# Designing a two-helix binder for a basic, greasy helical face

The target is a helix-turn-helix transcriptional regulator from Streptomyces, and its binding site poses a mixed chemical problem. Leucines, valines and alanines offer a greasy surface, but arginines (Arg12, Arg18, Arg60, Arg71) surround it, two acids (Glu10 and Glu56) interrupt it, and a loop at Pro53 and Pro54 borders it. A binder must bury hydrophobic side chains without stranding a charge or crowding its neighbors.

Everything below, structures and binding effects alike, was computed; nothing was measured.

The binder is a 63-residue minibinder that places two helices on this face. Each mutation was made on the parent sequence, meaning the best design so far, and replaced it only if predicted to bind better.

Target sequence: MTSPSSSVQEARRALGKRLSEIRLEAGLTKRALANSLGWHESKCSRFESGTRPPSERDLRAWVLLAVHRARSRISSRRPGASRACTSSGAGWSAPA

Starting binder: SDEQIERNRRENRERVAEYERMRQRFVDAGDTDRAEVMRDILTDVHAHIRRGAAEEAAERAAQ

Backbone model:
Amino acid sequence: MTSPSSSVQEARRALGKRLSEIRLEAGLTKRALANSLGWHESKCSRFESGTRPPSERDLRAWVLLAVHRARSRISSRRPGASRACTSSGAGWSAPA
Amino acid sequence: SDEQIERNRRENRERVAEYERMRQRFVDAGDTDRAEVMRDILTDVHAHIRRGAAEEAAERAAQ
């Protein structure tokens, strides 16, 4: 099935995937982000799925909030990121 | 139809132009983190638009 509009939908889905990544980096659930922006959770779901592209205002609000929260959360308290892998014979048994 | 295809393409171009203006506003404000996020978004969206155009051209050539 060849549809010229499928490339439009793929672009919208790529945007939605990026929005989901930005939200997750901020440590926000869809509900928490929606509550902070005054939206119903379904609006977040539609943007992330690519069902509806966000307006300029909606995208700006998303990016302003999520990046701010990610910076605040990461810079004030960062869990130890040291990979203290005590190597012991090629490490873990991965196949199970 | 050709009109529907062109409308969808115009909508995508207009949306991308809005996002590019937003990226520039973050750059102008010195908000490099948000500007980088917008750049990443625009890169992904443009890649999908280019792939779609290539698929449409290949479909035309096959008919």

## The Pro4 edge and the alanine patch

The first variant changed Ile5 to Trp. Ile5 sits early in the binder's helix 1, where it rested against the target's Pro4. The mutation seemed to hurt binding, by the prediction, so the parent sequence stood. The model gave no reliable placement for Trp5, so the contacts cannot explain the loss. The much larger aromatic ring may simply have been hard to fit.

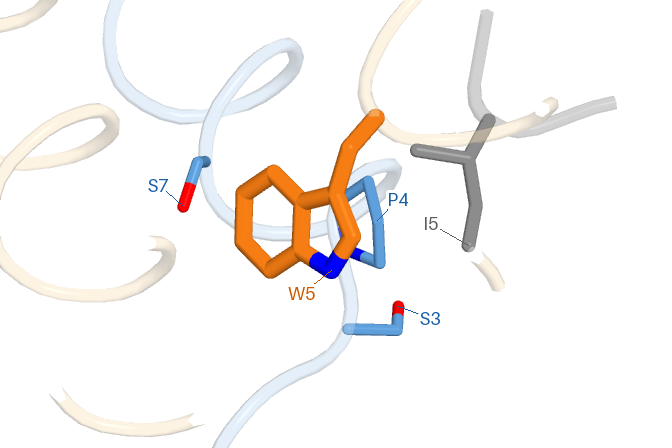
Close-up of Ile5 to Trp near target residues Ser3, Pro4 and Ser7, with the old side chain in gray, the new one in orange and the target in blue. Each close-up shows one of several predicted models, with close polar atoms joined by dashes; some don't hold up in repeat predictions, and the text doesn't count them.

Next came His48 to Met, on helix 2. His48 lay against the target's Glu10, Ala11 and Ala14. For the Met48 variant, predicted affinity fell far below the parent's, and His48 was kept. Again there was no trustworthy pose to read. One possible reason is that methionine gave up the polar ring beside Glu10.

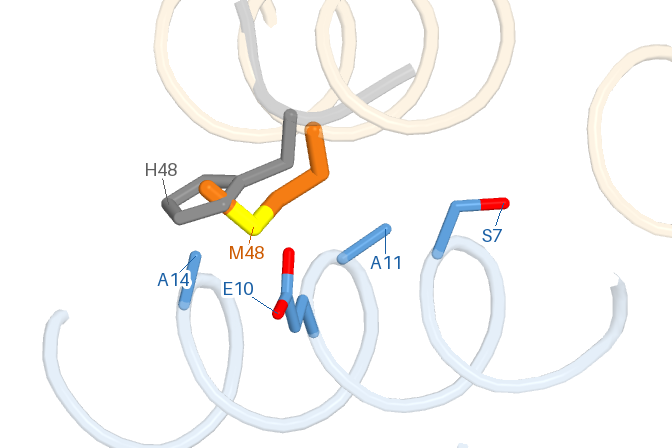
Close-up of His48 to Met, laid onto the earlier design's pose, with target residues Ser7, Glu10, Ala11 and Ala14.

## Helix 2 across Ile22, Val63 and Leu15

Val37 to Thr was tried next. Val37, in the middle of helix 2, touched the target's Ile22 and Val63. For this variant, the predicted strength of binding grew plainly, and Thr37 entered the parent sequence. Thr37 kept Ile22 and met Val67 instead of Val63. Threonine is close to valine in size but more polar, so this spot probably tolerates a hydroxyl group while still wanting a compact side chain.

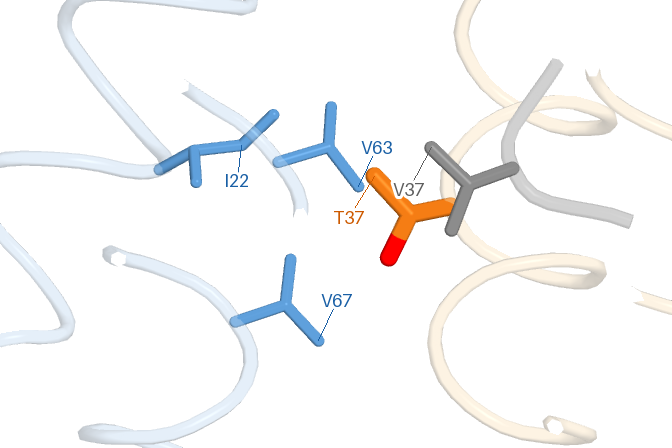
Close-up of Val37 to Thr with target residues Ile22, Val63 and Val67.

Glu55 to Arg followed, near the end of helix 2. Glu55 sat close to the target's Glu10, one negative charge facing another. The mutation left a stronger binder, according to the prediction, and was carried forward. Arg55 showed no steady contact of its own in that model, so the gain probably came from removing the repulsion.

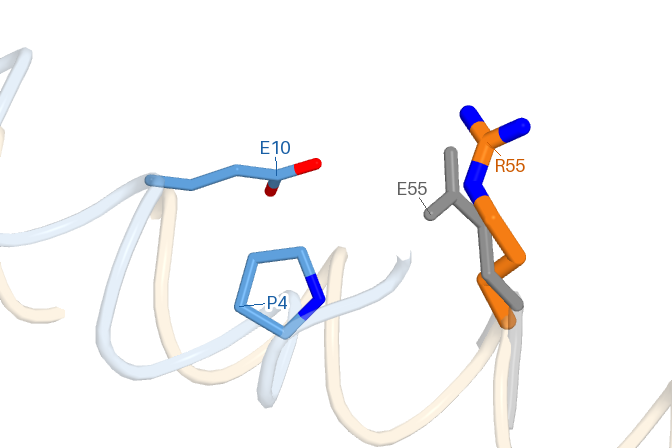
Close-up of Glu55 to Arg with target residues Pro4 and Glu10.

The Ile41 to Asp variant altered a helix 2 residue that packed against the target's Leu15 and Arg18. Relative to the parent sequence, predicted binding deteriorated sharply, and Ile41 stayed. No dependable pose came back. Arg18 might have welcomed an acid, but placing a charge against Leu15 likely cost more than that attraction could repay.

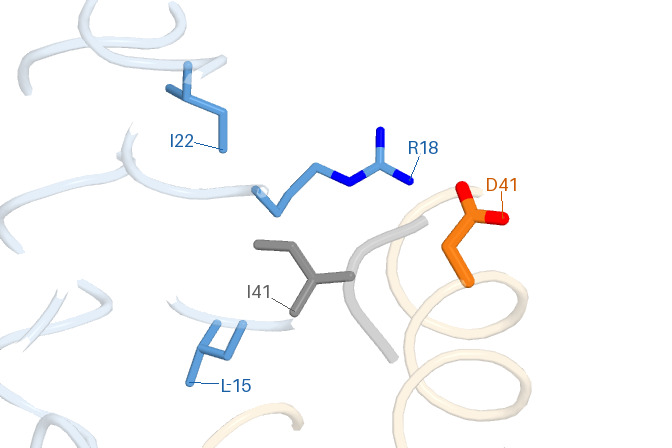
Close-up of Ile41 to Asp, laid onto the earlier design's pose, with target residues Leu15, Arg18 and Ile22.

Position 37 then came up again, as Thr37 to Leu. In the parent, Thr37 touched Ile22 and Val67. Incorporating leucine was predicted to reduce affinity severely, so threonine remained. The model did not settle on a pose. Valine and threonine are both smaller than leucine, so limited room is a reasonable inference.

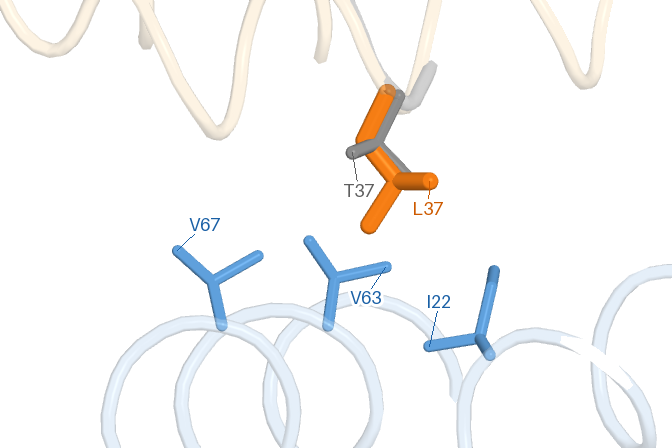
Close-up of Thr37 to Leu with target residues Ile22, Val63 and Val67.

## The proline loop and the neighboring helix

Arg15 to Glu reversed a charge on helix 1. In the parent of that moment, Arg15 packed against the target's Pro53. The mutation looked strongly harmful to predicted binding and was dropped. With no confident placement for Glu15, the contacts offer no direct explanation. The shorter, negatively charged side chain was probably a poor substitute beside this loop.

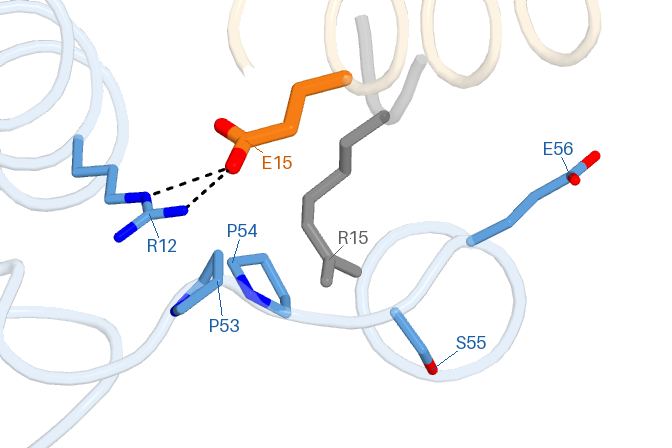
Close-up of Arg15 to Glu with target residues Arg12, Pro53, Pro54, Ser55 and Glu56.

Met38 to Val trimmed a helix 2 side chain that packed on the target's Leu59. For this variant, predicted affinity stayed level with the parent's, and Met38 was retained. Val38 leaned on Val63 instead, while elsewhere Ile5 touched Pro4 and Glu56 of the binder hydrogen-bonded to Ser7. One greasy contact probably stood in for another.

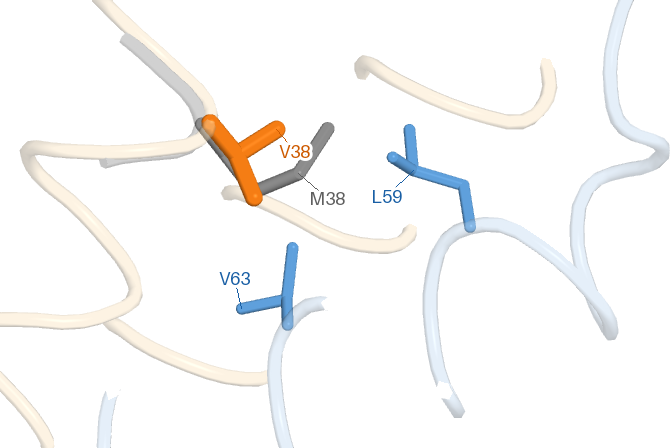
Close-up of Met38 to Val with target residues Leu59 and Val63.

Arg34 to Met removed a charge from helix 2. The arginine packed along the target's Val63, Leu64, Val67 and His68, and its side chain hydrogen-bonded to the backbone of Val63 and Leu64. The predicted strength of binding shrank greatly, so Arg34 was kept. The pose was unreliable, but methionine can cover a greasy surface and cannot replace those hydrogen bonds, which may be the point.

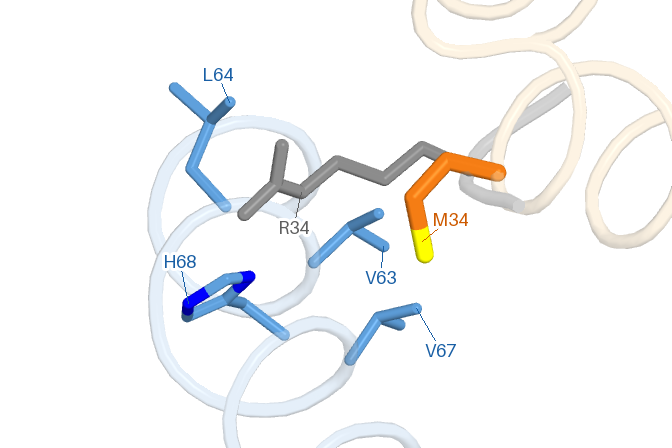
Close-up of Arg34 to Met, laid onto the earlier design's pose, with target residues Val63, Leu64, Val67 and His68.

## Around Glu56 and Ser7

Glu18 to Met was tested on helix 1. Glu18 packed against the target's Glu56, like charge against like. The prediction had this mutation leaving a far stronger binder, and Met18 joined the parent sequence. Met18 still packed on Glu56. Nearby, Glu11 now touched Val8 and paired with Arg12, and Asn12 hydrogen-bonded to Ser7, although Tyr19 lost its hydrogen bond to the Pro54 backbone and Met38 its contact with Leu59. Relief of the charge clash is the likeliest reason.

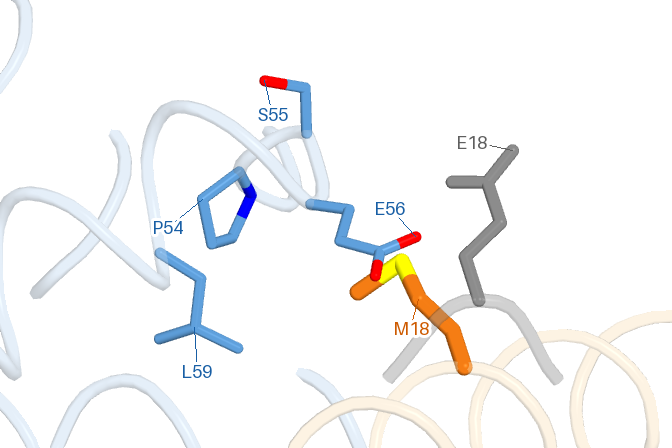
Close-up of Glu18 to Met with target residues Pro54, Ser55, Glu56 and Leu59.

Glu56 to Lys concerned the binder's own Glu56, late in helix 2, which hydrogen-bonded to both the side chain and the backbone of the target's Ser7. Relative to the parent, predicted binding deteriorated, and the glutamate stayed. Lys56 held no steady contact, so losing the link to Ser7 probably mattered.

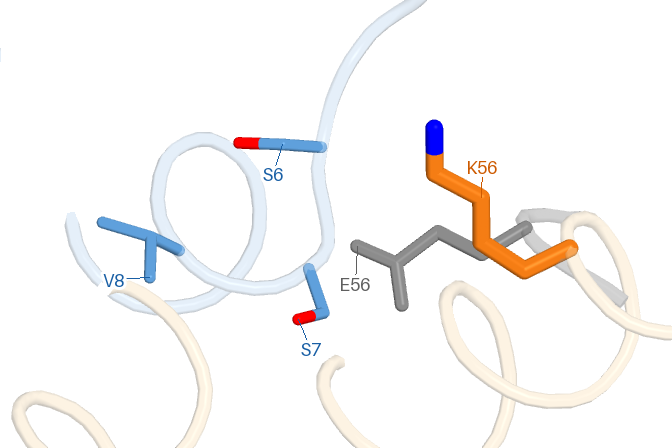
Close-up of the binder's Glu56 to Lys with target residues Ser6, Ser7 and Val8.

Arg15 returned, this time changed to Ile. The arginine packed on Pro53 and hydrogen-bonded to the backbone of Pro54. This mutation was expected to cut affinity heavily, so Arg15 survived again. Ile15 made no steady target contact. Neither an acid nor a neutral greasy residue served here, which suggests that arginine's reach and hydrogen bonding both count.

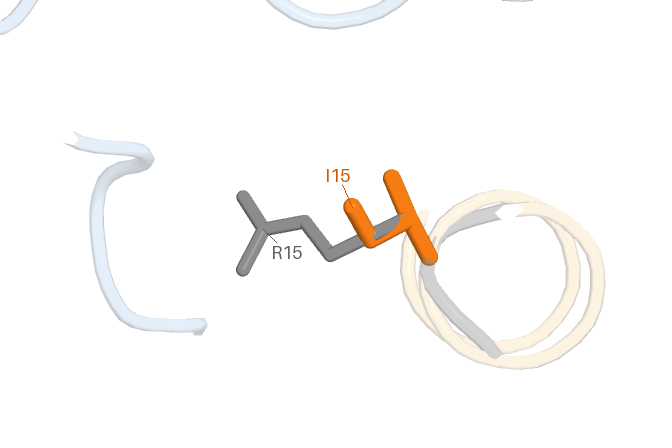
Close-up of Arg15 to Ile, with the old binder laid onto the new pose; no target residue is close enough to be drawn.

Met18 to Tyr then revisited the contact with the target's Glu56. The mutation seemed to hurt predicted binding badly, and Met18 remained. Tyr18 kept that contact and even hydrogen-bonded to the Pro54 backbone, but Arg15 lost its own hydrogen bond there and moved toward Ala11 and the like-charged Arg12. The bulkier ring probably disturbed its neighbor.

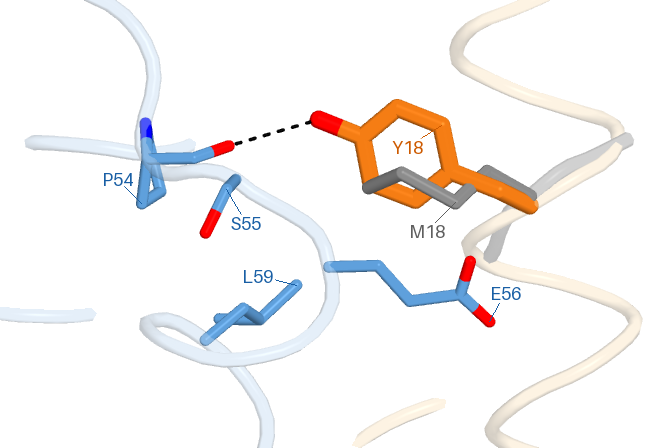
Close-up of Met18 to Tyr with target residues Pro54, Ser55, Glu56 and Leu59.

## The charged and polar rim

Glu11 to Lys flipped a charge on helix 1. Glu11 packed on the target's Val8 and formed a salt bridge with Arg12. Predicted affinity fell relative to the parent sequence, which was left unchanged. Lys11 still touched Val8, but the salt bridge was gone, as was Arg15's hydrogen bond to Pro54. A positive charge near Arg12 is a likely culprit.

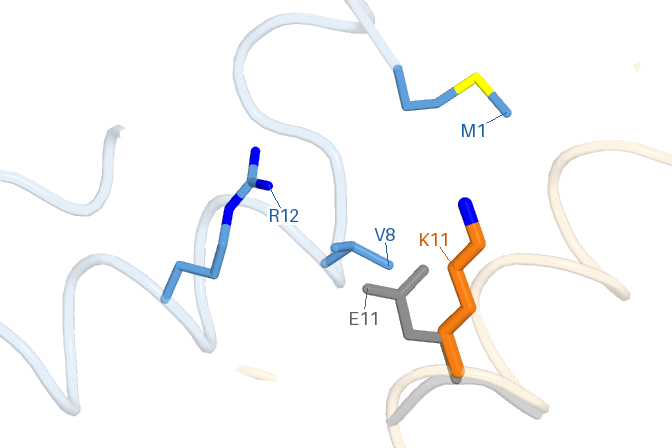
Close-up of Glu11 to Lys with target residues Met1, Val8 and Arg12.

Arg34 to Lys was a gentler change at a position already tested. Arg34 still packed on Val63, Leu64, Val67 and His68 and hydrogen-bonded to the backbone of Val63 and Leu64. The predicted strength of binding held about steady, and arginine was kept. Lys34 packed on the two valines and Leu64 and hydrogen-bonded to the Val67 backbone. A long, positively charged side chain seems to be what matters.

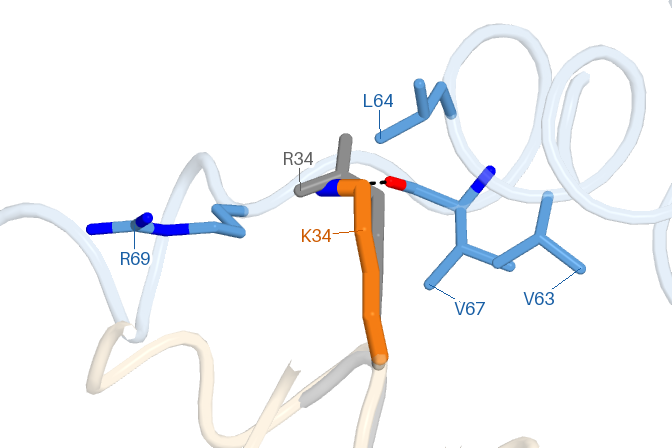
Close-up of Arg34 to Lys, with the old binder laid onto the new pose, and target residues Val63, Leu64, Val67 and Arg69.

Asp33 to Glu kept the charge and added length. Asp33, on helix 2, packed on the target's Arg71 and formed a salt bridge with it. By prediction, the result was an equally good binder, and Asp33 stayed. Glu33 still packed on Arg71, though the salt bridge no longer appeared. The retained negative charge may explain the small effect.

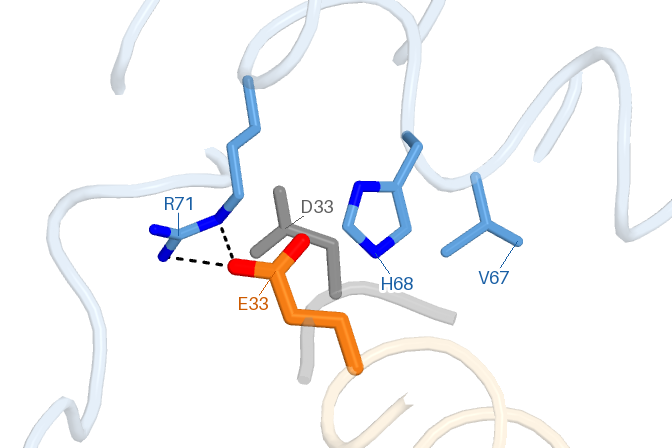
Close-up of Asp33 to Glu with target residues Val67, His68 and Arg71.

Asn8 to Leu put a greasy residue on helix 1, where Asn8 had touched the target's Val8. Relative to the parent, predicted binding deteriorated, and Asn8 was kept. Leu8 reached both Ser5 and Val8, yet the binder's Glu56 lost its hydrogen bond to the Ser7 side chain. Extra contact evidently did not compensate, perhaps because this edge is partly polar.

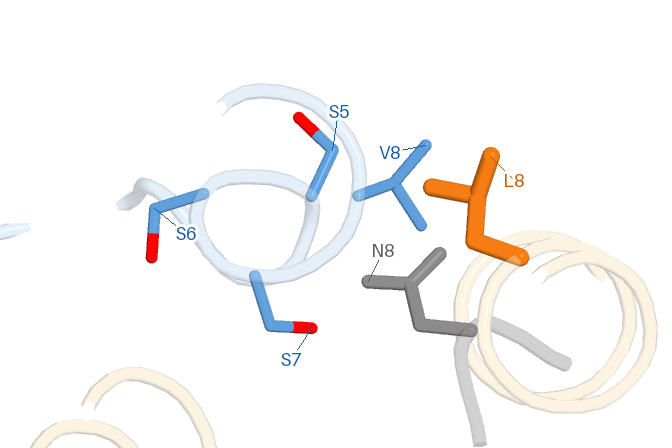
Close-up of the binder's Asn8 to Leu with target residues Ser5, Ser6, Ser7 and Val8.

The binder's Glu56 was tested again, as Glu56 to Ala. It still hydrogen-bonded to the side chain and backbone of Ser7. Alanine was predicted to reduce affinity, so the parent sequence held. Ala56 made no steady contact. Since a small neutral residue and a positive one both fell short, the lost hydrogen bonds are the simplest explanation.

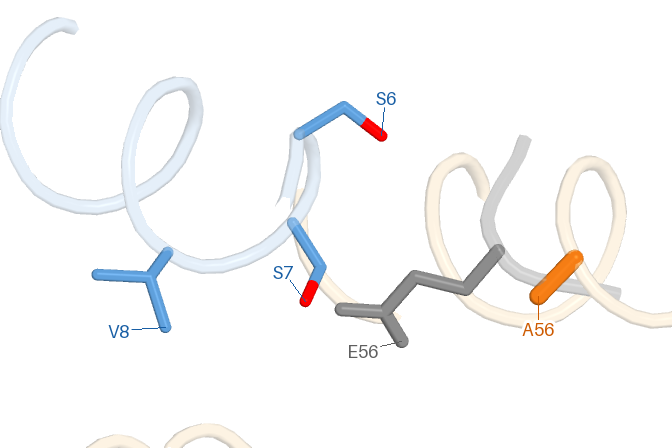
Close-up of the binder's Glu56 to Ala with target residues Ser6, Ser7 and Val8.

Asn12 to Leu changed a helix 1 residue that hydrogen-bonded to Ser7 and packed on Val8. The mutation seemed to hurt predicted binding, and Asn12 was retained. Leu12 kept Val8 but not Ser7, and contacts from Glu11 to Val8, Tyr19 to Leu15 and Ile49 to Ala11 also disappeared. Losing the polar partner for Ser7 probably contributed.

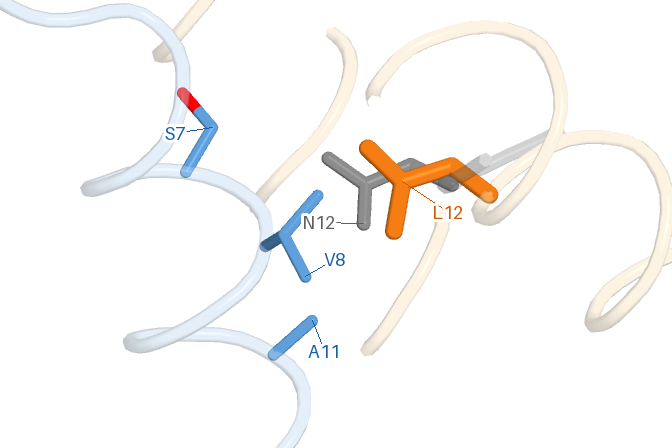
Close-up of Asn12 to Leu with target residues Ser7, Val8 and Ala11.

## The best design and what this site wants

The best design combined Val37 to Thr, Glu55 to Arg and Glu18 to Met, and was predicted to bind far better than the starting binder.

Best binder: SDEQIERNRRENRERVAMYERMRQRFVDAGDTDRAETMRDILTDVHAHIRRGAAREAAERAAQ

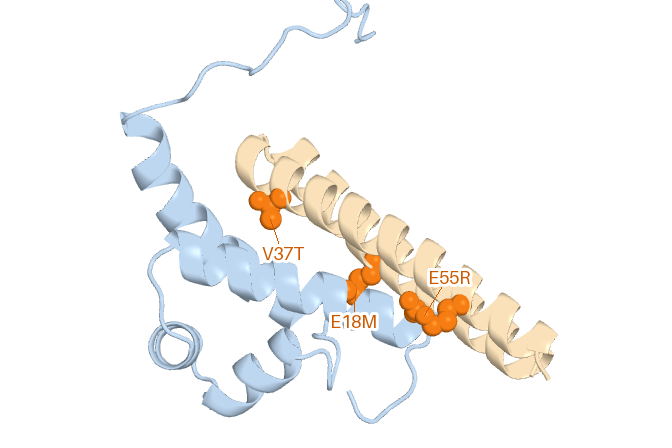
The whole final complex, with the target in pale blue, the binder in pale orange, and the side chains that differ from the start as orange spheres.

The predictions favor matching each side chain to its immediate surroundings. Beside the target's Glu56, position 18 wants a neutral, flexible, greasy residue such as methionine, not an acid or a bulky tyrosine. Position 55, near Glu10, should not be acidic; arginine was preferred.

Arginine is favored at position 15 by the proline loop, and position 34 needs a long positive side chain, either arginine or lysine. Acids suit positions 11 and 33, facing Arg12 and Arg71. Around Ser7, Glu56 and Asn12 of the binder are worth keeping for their hydrogen bonds, and Asn8 was preferred to leucine.

In the greasy center, position 37 wants something compact, with threonine ahead of valine and leucine disfavored. Position 41 should stay hydrophobic rather than acidic, while position 38 accepts methionine or valine. His48 and Ile5 are best left alone, though with no reliable poses for their replacements, the reasons remain uncertain. The main things to avoid are like charges face to face, acids against leucine, and added bulk where neighbors already fit.